# An antibody Fv against a ferredoxin subunit

The target is the ferredoxin subunit of a non-heme iron oxygenase from Chloroflexota.

Target sequence: MSDFRTIATTEQLPPGERIVVTVDENYIAVFNVGGTIYAIEDACTHDDGPLAEGMLIEDADNPKIECDRHGATFELKTGKPTFPAVVPIKRYPVRIEGNTIQIDVQSPY

Starting Fv, numbered sequentially along each chain: VH: QVQLQESGPGLVKPSETLSLTCTVSGYSITSGYDWNWIRQPFGKGLEWMGYISYKGYTYFNPSLKNRVTISRDTSKNQFSLKLSSVTAADTAVYYCARNTDLKLLAYWGQGTTVTVSS VL: DIQMTQSPSSLSASVGDRVTITCRASQDIFDSLNWYQQKPGKAPKLLIYYADNLESGVPSRFSGSGSGTDYTFTISSLQPEDIATYFCQQQLLRPPTFGGGTKLEIK

Folding the sequences together gives this model.
Amino acid sequence: MSDFRTIATTEQLPPGERIVVTVDENYIAVFNVGGTIYAIEDACTHDDGPLAEGMLIEDADNPKIECDRHGATFELKTGKPTFPAVVPIKRYPVRIEGNTIQIDVQSPY
Amino acid sequence: QVQLQESGPGLVKPSETLSLTCTVSGYSITSGYDWNWIRQPFGKGLEWMGYISYKGYTYFNPSLKNRVTISRDTSKNQFSLKLSSVTAADTAVYYCARNTDLKLLAYWGQGTTVTVSS
Amino acid sequence: DIQMTQSPSSLSASVGDRVTITCRASQDIFDSLNWYQQKPGKAPKLLIYYADNLESGVPSRFSGSGSGTDYTFTISSLQPEDIATYFCQQQLLRPPTFGGGTKLEIK
């Protein structure tokens, strides 16, 4: 069951920027990397640290976010971690409709 | 029934560090939720200062420019605020608060007044 | 950060009057707007969440409405115990931010 919610406009999240939104019970980090929008849970799977506070590694083919606590990284496309994290991060489906950015908080993958 | 109570000095000299403690009863600060500090200058609006999560991770309002530290003592079920390099602009009522599952700031302490003066 | 502009800053009304307070966000907040009541010397009390949902135990004379950037708080028939300062707060973007408040007095 999908439930796409508008959380921002594209003007509100220009390339290279990030925001953290609250939707229902979730803190969700949202990144614009070269025009592509990624939405992930804002918690490192190793230590629950907020991933939005970490360093964005802006490789257009394989963007990653580095947790600032212990240096685990997560691929934004796949959620794949590096040590010390072993569990992939939760991601949310993203849809752009007109100039709105929407995420489906009910269908994490 | 969760209850929160702020404690600490009511008077702090300029340039010093403001330090407050929130004592929590009726719920363990390690069991869930975010544990927040909010302040209110007299006759002004509320300003969210930051929180420490039940897992111990912190987030601070960028407007406070790294002057804020939030920590906890889980053995005493307490969390604490430090605000460095205070000025008269930091004179306010300080509240601790817990959110809900929907992240609503619904459980507040009674507030404690801190005056920054020579 | 999302700035919240609240008006009026103060308001005088008689018992039984309909009272309306407005809050405008600097950007669309998609109904992620809460209202608080703060009586003198007390902590804020949550009244309304997500624009129009009444918190449990809050009298039905209180209501909220609005969308996008513009939100309204209404007391349908003012009672003496409603003397307070009222604040809006957006909850969409972290950090959460509050309006400057509306001080409500009885004539």
């Amino acid at each position: 069951m999908s439930d796409f919610r508008t959380i921002a406009t594209t003007e509100q999240l220009p390339p290279g920027e990030r925001i953290v939104v609250t939707v229902d019970e979730n803190y969700i980090a949202v990144f614009n990397v070269g025009g592509t929008i990624y939405a992930i849970e804002d918690a490192c799977t190793h230590d629950d640290g907020p991933l939005a506070e970490g360093m964005l590694i802006e490789d257009a083919d394989n963007p990653k976010i580095e947790c600032d606590r212990h240096g685990a990284t997560f691929e934004l496309k796949t959620g794949k971690p590096t040590f010390p994290a072993v569990v992939p991060i939760k991601r949310y489906p993203v849809r752009i409709e007109g100039n709105t950015i929407q995420i489906d908080v009910q269908s994490p993958y | 029934q969760v209850q929160l109570q702020e404690s600490g000095p009511g008077l702090v000299k300029p340039s010093e560090t403001l330090s407050l403690t929130c004592t929590v009863s009726g719920y363990s600060i390690t069991s869930g939720y975010d544990w927040n500090w909010i302040r209110q200058p007299f006759g002004k609006g509320l300003e969210w200062m930051g929180y420490i999560s039940y897992k111990g991770y912190t987030y601070f309002n960028p407007s406070l420019k790294n002057r804020v530290t939030i920590s906890r003592d889980t053995s005493k079920n307490q969390f604490s605020l430090k605000l460095s390099s205070v000025t008269a602009a930091d004179t306010a009522v300080y509240y601790c608060a817990r959110n809900t599952d929907l992240k609503l700031l619904a459980y507040w302490g009674q507030g404690t007044t801190v005056t920054v003066s020579s | 950060d999302i700035q919240m502009t609240q008006s009026p800053s103060s308001l005088s009304a008689s018992v039984g009057d309909r009272v309306t307070i407005t809050c405008r966000a600097s950007q669309d907040i998609f109904d992620s707007l809460n209202w608080y009541q703060q009586k003198p010397g007390k902590a804020p009390k949550l009244l309304i969440y997500y624009a129009d949902n009444l918190e449990s135990g809050v009298p039905s004379r209180f209501s909220g409405s609005g969308s996008g950037t513009d939100y309204t708080f209404t007391i349908s028939s003012l009672q003496p115990e409603d003397i307070a300062t009222y604040f809006c707060q957006q909850q969409l973007l972290r950090p959460p931010t509050f309006g400057g408040g509306t001080k409500l007095e009885i004539k």

Every structure and outcome here is a computer model's prediction, not a laboratory measurement.

## The heavy-chain loops

The first mutant is heavy Y57G/Y59N, in CDR-H2. Heavy Y57 rests against target G49, P50 and R69, and heavy Y59 against target E53. The calculation strongly favors the pair, which becomes the current lead, the design that each mutant is built on and compared with. Heavy G57 only grazes target D48, and heavy N59 sits on target P50. Target D48 loses its salt bridge with heavy K55 but gains a hydrogen bond with heavy S53. Removing two large rings may let the loop settle better, though neither mutation can be credited separately.

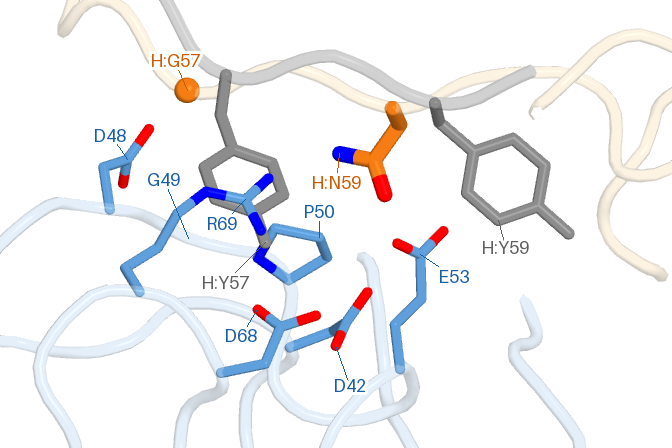
Heavy Y57G/Y59N near target D48, G49, P50, E53 and R69, with old side chains gray, new ones orange and target residues blue. Only one of the repeated predictions is pictured each time, with dashes for its possible hydrogen bonds; the description keeps to bonds found in a majority of the models.

Heavy N59L replaces the small amide lying on target P50. The modelled interaction gets much weaker. Leucine touches both target P50 and E53, and light R94 gains a salt bridge to that glutamate, so added contacts are no guarantee of improvement. A purely nonpolar side chain may be ill suited to this acidic neighborhood.

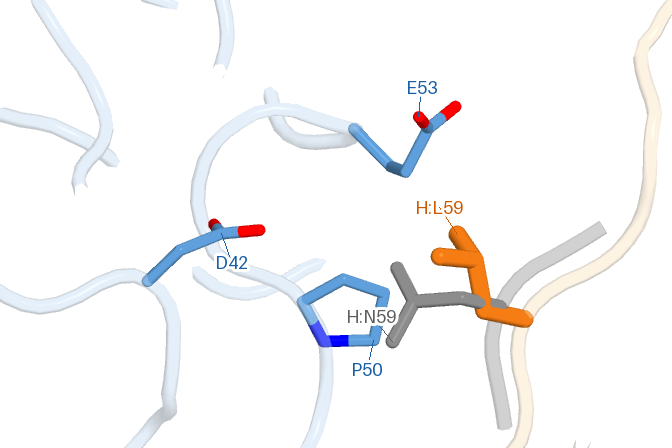
Heavy N59L with target D42, P50 and E53.

Heavy S53P/L102P changes the serine bonded to target D48 and the CDR-H3 leucine resting on target D24. It scores far below the current lead. Heavy P53 makes no lasting contact, heavy P102 merely brushes target D24 and E25, and heavy N99 loses a hydrogen bond to target Y27. Proline cannot donate hydrogen bonds and restricts the backbone, so either loop could be responsible.

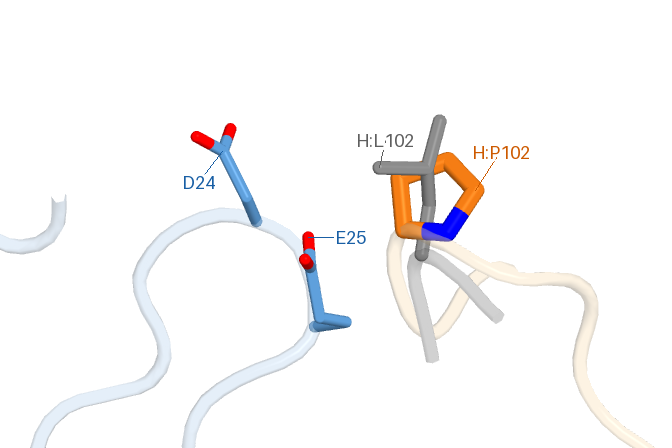
Heavy L102P beside target D24 and E25.

## Tyrosines on the two chains

Light Y50F removes just the hydroxyl from a CDR-L2 tyrosine that hydrogen-bonds to target R5. The calculation disfavors it. Phenylalanine keeps no steady hold on the target, suggesting that in this design the hydroxyl is what makes the ring useful.

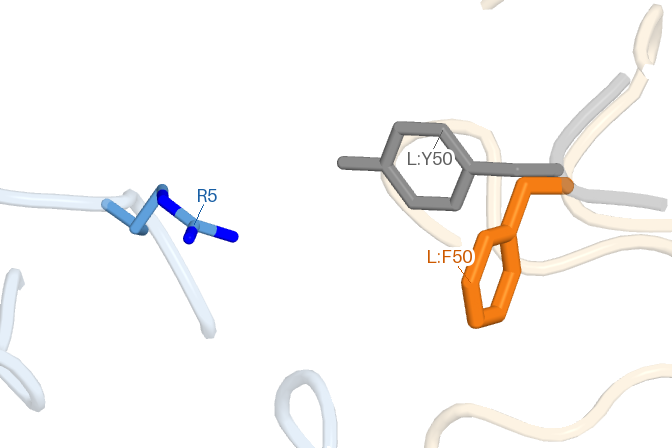
Light Y50F and target R5.

In heavy Y51R, the residue replaced lies against target Y27. By the model, this mutant is less likely to bind. Arginine hardly reaches that ring, and the bond from heavy N99 to it disappears, although heavy N59 gains one to target E53. A flexible, charged chain is probably a poor substitute for contact between two aromatic rings.

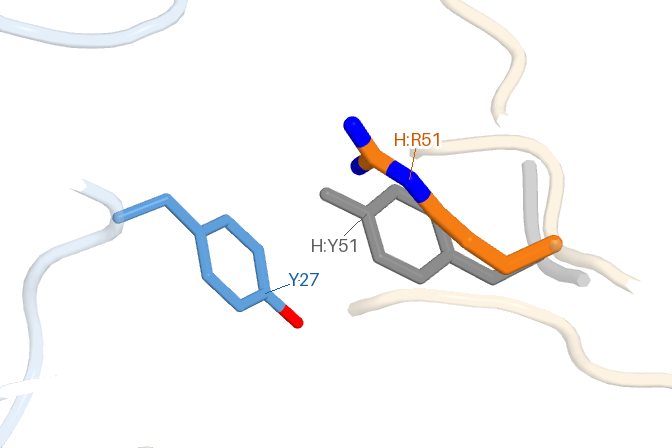
Heavy Y51R next to target Y27.

## CDR-L1 and CDR-L3 along the target's strands

Heavy Y51K with light F30L/L93I alters three contacts: heavy Y51 on target Y27, light F30 across target T6, I7 and A8, and light L93 on target I19. The modelled interaction weakens sharply. Lysine, like arginine, scarcely meets target Y27, and light L30 no longer covers target A8. Light I93 keeps its contact, but light L92 comes off target V21. The two lost rings are plausible causes, though not separable here.

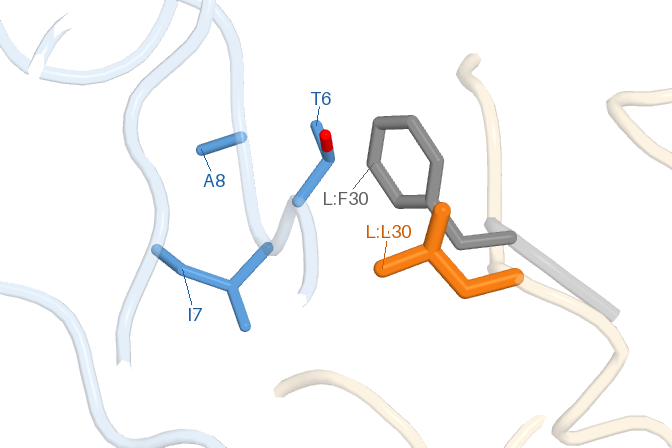
Light F30L against target T6, I7 and A8.

Heavy D101S with light F30V/L93T shrinks the same two light-chain residues and removes an aspartate that sits close to the like-charged target E25. The calculation strongly disfavors the combination, and the model cannot place the antibody with confidence. Any relief of charge repulsion may be outweighed by the loss of nonpolar surface, but there are no reliable contacts to check.

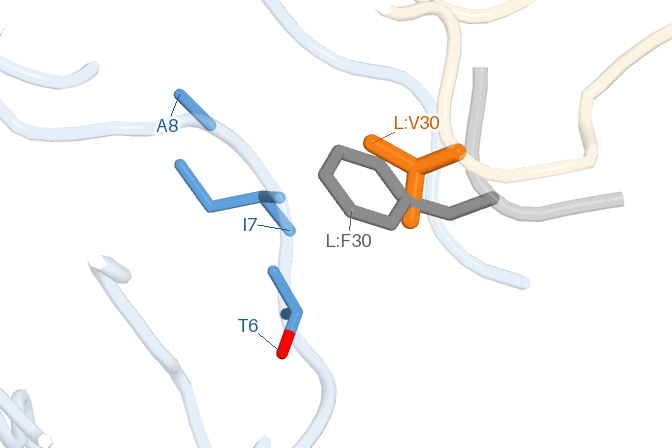
Light F30V with target T6, I7 and A8.

Light R94Y changes an arginine that lies on target V20, shares a backbone hydrogen bond with it and forms a salt bridge with target D42. The mutant is far less likely to bind, by the model, and no dependable arrangement emerges. Tyrosine could in principle keep the backbone bond but cannot supply the charge, which points to the salt bridge as important.

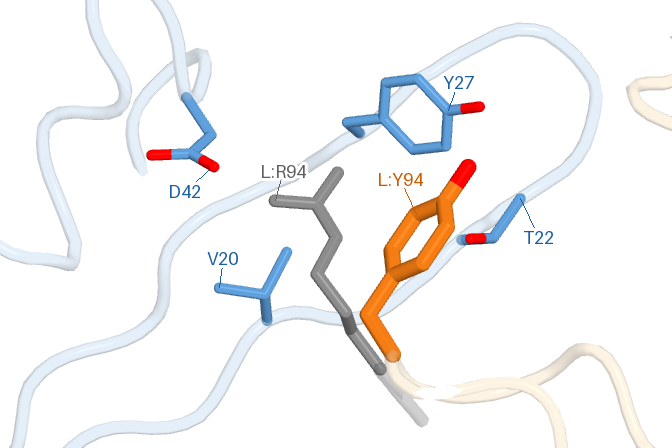
Light R94Y, laid onto the earlier design's pose, with target V20, T22, Y27 and D42.

Next door, light L93Y replaces the leucine touching target I19. It scores above the current lead and takes its place. Tyrosine covers both target I19 and V21 and hydrogen-bonds to the backbone of target I7, while light Y50 gains a bond to the backbone of target D24. The ring seems to fill more of this nonpolar patch, with its hydroxyl reaching a polar partner at the edge.

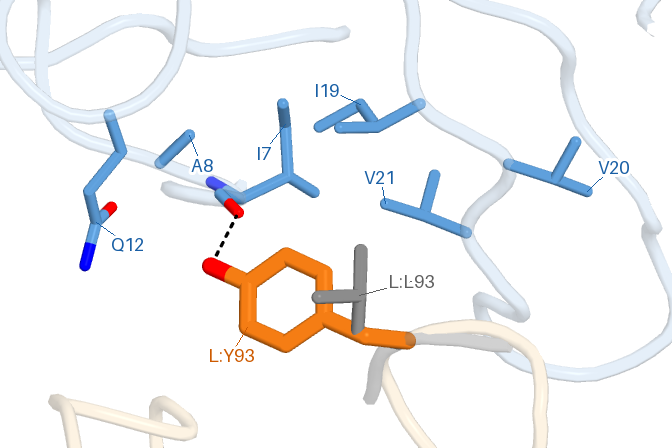
Light L93Y among target I7, I19, V20 and V21.

Heavy S53L with light F30R/L92Q changes the serine bonded to target D48, the ring over target T6 to A8, and a leucine that rests on target V21 and pairs its backbone with target T22. The calculation disfavors it by a wide margin and gives no trustworthy complex. A polar contact becomes nonpolar and two nonpolar contacts become polar, so any of the three could be a mismatch.

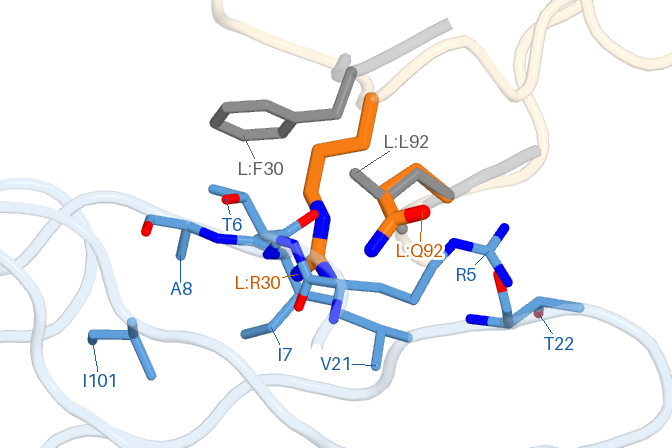
Light F30R/L92Q, laid onto the earlier design's pose, near target T6, I7, A8, V21 and T22.

## The heavy chain and the target's acidic loops

Heavy N59R puts a long, positive side chain where asparagine touches target P50. The modelled interaction gets much weaker, and the antibody's position becomes uncertain. With target D42 and E53 nearby, charge alone would have suggested a good match, and no contacts are available to explain the result.

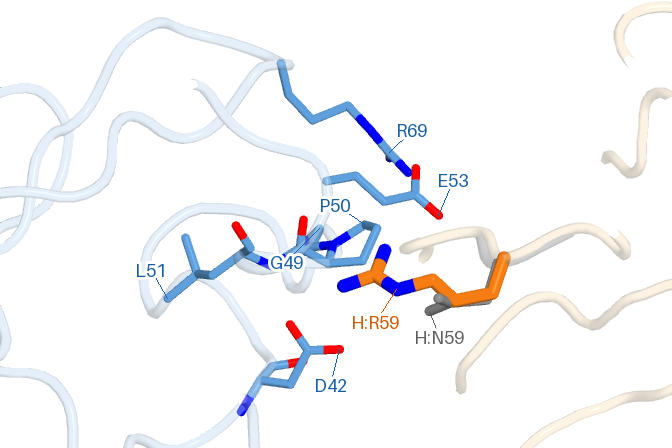
Heavy N59R, laid onto the earlier design's pose, near target D42, P50 and E53.

Heavy N59R/D101E/L102K combines that mutation with changes to the aspartate beside target E25 and the leucine on target D24. This mutant is favored by the calculation and becomes the current lead. Heavy R59 keeps the contact with target P50, forms a salt bridge with target D42, and hydrogen-bonds to the backbone of target D42 and D48. Heavy K102 pairs with the charge of target E25, heavy E101 barely meets the target, and light Y50 loses its bond to target D24.

Since the arginine alone is disfavored, one or both CDR-H3 mutations must make the difference. Perhaps a better charge match at target E25 steadies an arrangement in which the arginine can reach its partners.

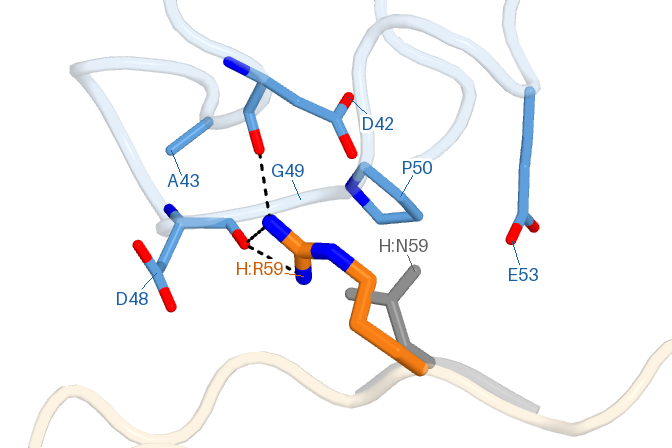
Heavy N59R with target D42, D48, G49 and P50.

## The center and rim of the interface

Light L92I/Y93N/R94W rewrites the CDR-L3 stretch that lies on target I19, V20 and V21 and bonds to target I7, V20, T22 and D42. It scores far below the current lead. The backbone bonds to target V20 and T22 survive, but light I92 shifts from target V21 to I7, light N93 makes only glancing contact, and light W94 offers target D42 no salt bridge. Backbone pairing is apparently not enough without suitable side chains.

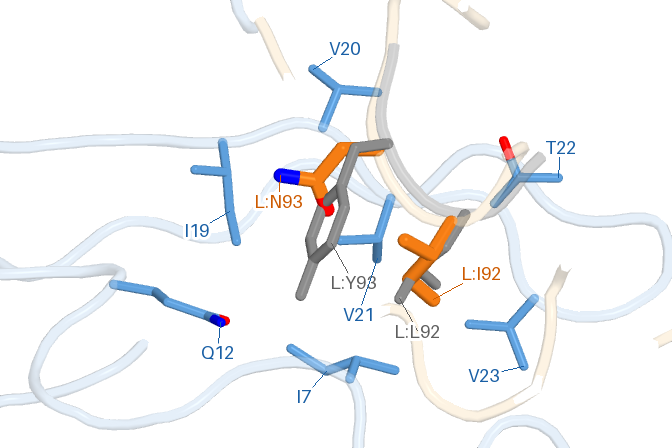
Light L92I/Y93N near target I7, I19, V20, V21 and T22.

Heavy D34P/T58D changes a CDR-H1 aspartate that touches and hydrogen-bonds to target Y27, and a threonine that just brushes target P50. The model rates it less likely to bind. Proline still touches target Y27, but the bonds to it from heavy positions 34 and 99 are gone, and heavy D58 stays peripheral. New bonds to the backbone of target D24 and E25 seem not to compensate.

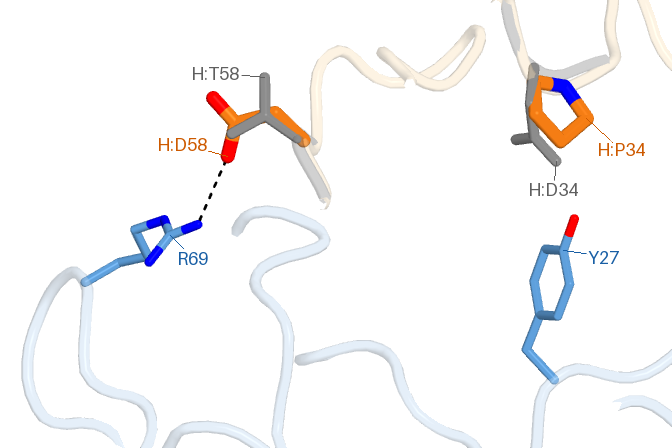
Heavy D34P/T58D with target Y27 and R69.

Heavy A106K with light D28P/Y50L changes two residues with no lasting target contact and a tyrosine that now only grazes target D24. The mutant scores about level with the current lead and is not carried forward. Light P28 brushes target Q12, and the other two stay clear of the target. Light Y50 may be replaceable here because it no longer makes the hydrogen bond it had earlier.

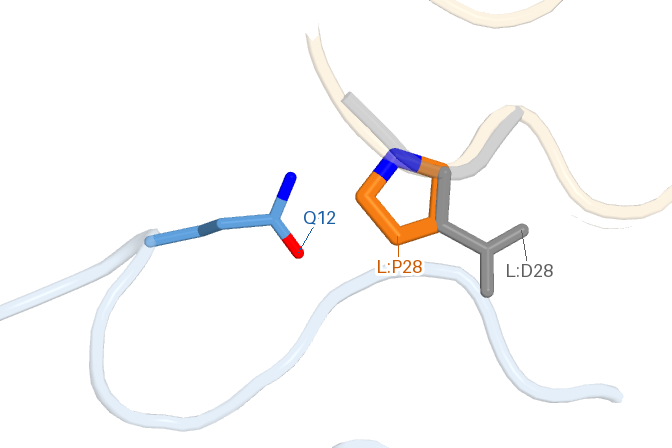
Light D28P near target Q12.

Heavy K103V with light Y50D/L92G replaces the lysine lying across target T22, E25 and Y27, that same peripheral tyrosine, and the leucine on target V21. The modelled interaction is far weaker, with no reliable placement of the antibody. Shortening two central side chains could leave gaps, and the new aspartate may repel target D24, but the causes cannot be separated.

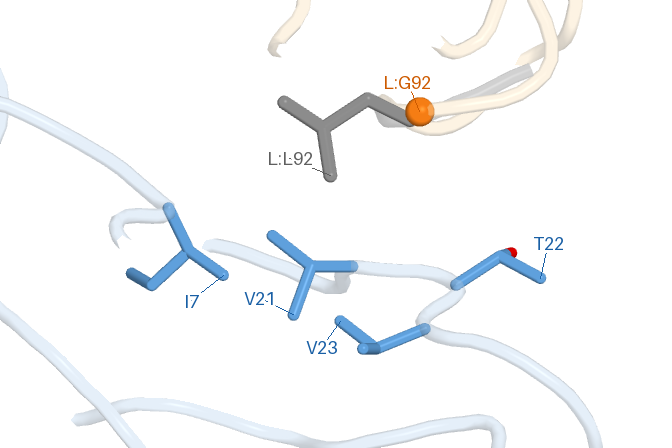
Light L92G, laid onto the earlier design's pose, near target I7, V21, T22 and V23.

Light F30H/Y93M changes the ring over target T6 to A8 and the tyrosine that covers target I19 and V21 and bonds to target I7. The calculation disfavors the pair. Histidine touches only target T6, and methionine only target I19. Both cover less of the strands, and the hydroxyl's bond is lost, which probably accounts for the decline.

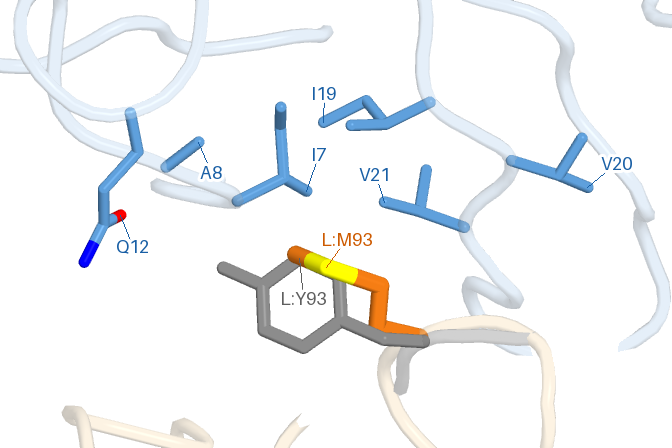
Light Y93M among target I7, I19, V20 and V21.

Heavy Y51R/K55R/T58N changes the residues resting on target Y27 and D48 and the one brushing target P50. By the model, binding becomes much less likely. Heavy R55 gains a salt bridge with target D48, while heavy N58 remains marginal. Heavy R51 again scarcely touches target Y27, which also loses its packing with heavy D34 and its bond to heavy N99, and heavy R59 loses its bond to target D48. The new salt bridge appears too little to offset these losses.

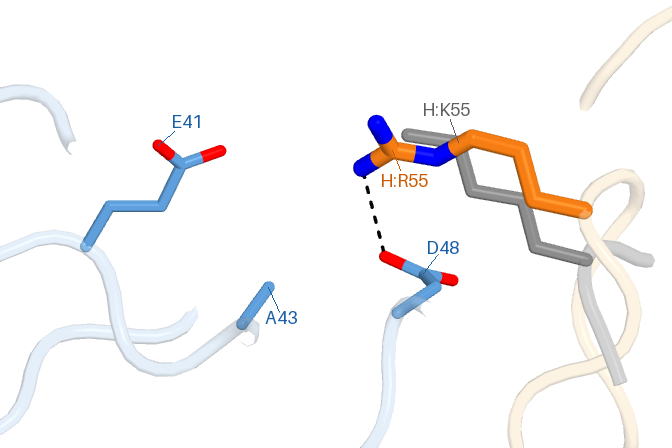
Heavy K55R near target E41, A43 and D48.

## What this target wants from a binder

The best design overall carries heavy Y57G/Y59R/D101E/L102K and light L93Y. It scores far above the starting Fv, and its interface is predicted with confidence.

Final sequence: VH: QVQLQESGPGLVKPSETLSLTCTVSGYSITSGYDWNWIRQPFGKGLEWMGYISYKGGTRFNPSLKNRVTISRDTSKNQFSLKLSSVTAADTAVYYCARNTEKKLLAYWGQGTTVTVSS VL: DIQMTQSPSSLSASVGDRVTITCRASQDIFDSLNWYQQKPGKAPKLLIYYADNLESGVPSRFSGSGSGTDYTFTISSLQPEDIATYFCQQQLYRPPTFGGGTKLEIK

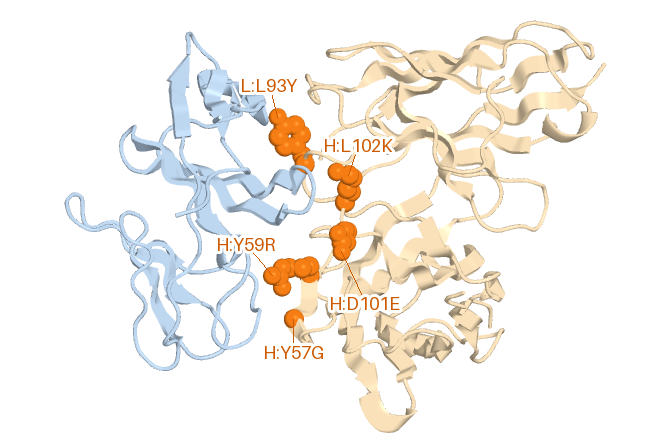
The whole final complex, with the target pale blue, the binder pale orange and side chains that differ from the start as orange spheres.

Along the target's strands, the predictions favor large side chains with nonpolar faces: light F30 over target T6 to A8, light L92 on target V21, and light Y93 on target I19 and V21, its hydroxyl bonded to target I7. Light L92 and R94 add backbone bonds to target T22 and V20. Target Y27 is best served by the ring of heavy Y51, packing from heavy K103, and hydrogen bonds from heavy D34 and N99.

At the acidic loops, the predictions favor well-placed positive charges: light R94 and heavy R59 at target D42, and heavy K102 at target E25, with heavy R59 favored only alongside the CDR-H3 changes. Near target D48 they favor small residues, with heavy S53 bonding through its hydroxyl and heavy G57 through its backbone.

The calculation argues against aromatic residues at light 94, leucine at heavy 59, and basic residues at heavy 51. Mutants that shrink light 30 or 93, or put proline at heavy 34, 53 or 102, are also disfavored, though each carries other mutations too. An added salt bridge is not predicted to pay when it comes with the loss of established packing and hydrogen bonds.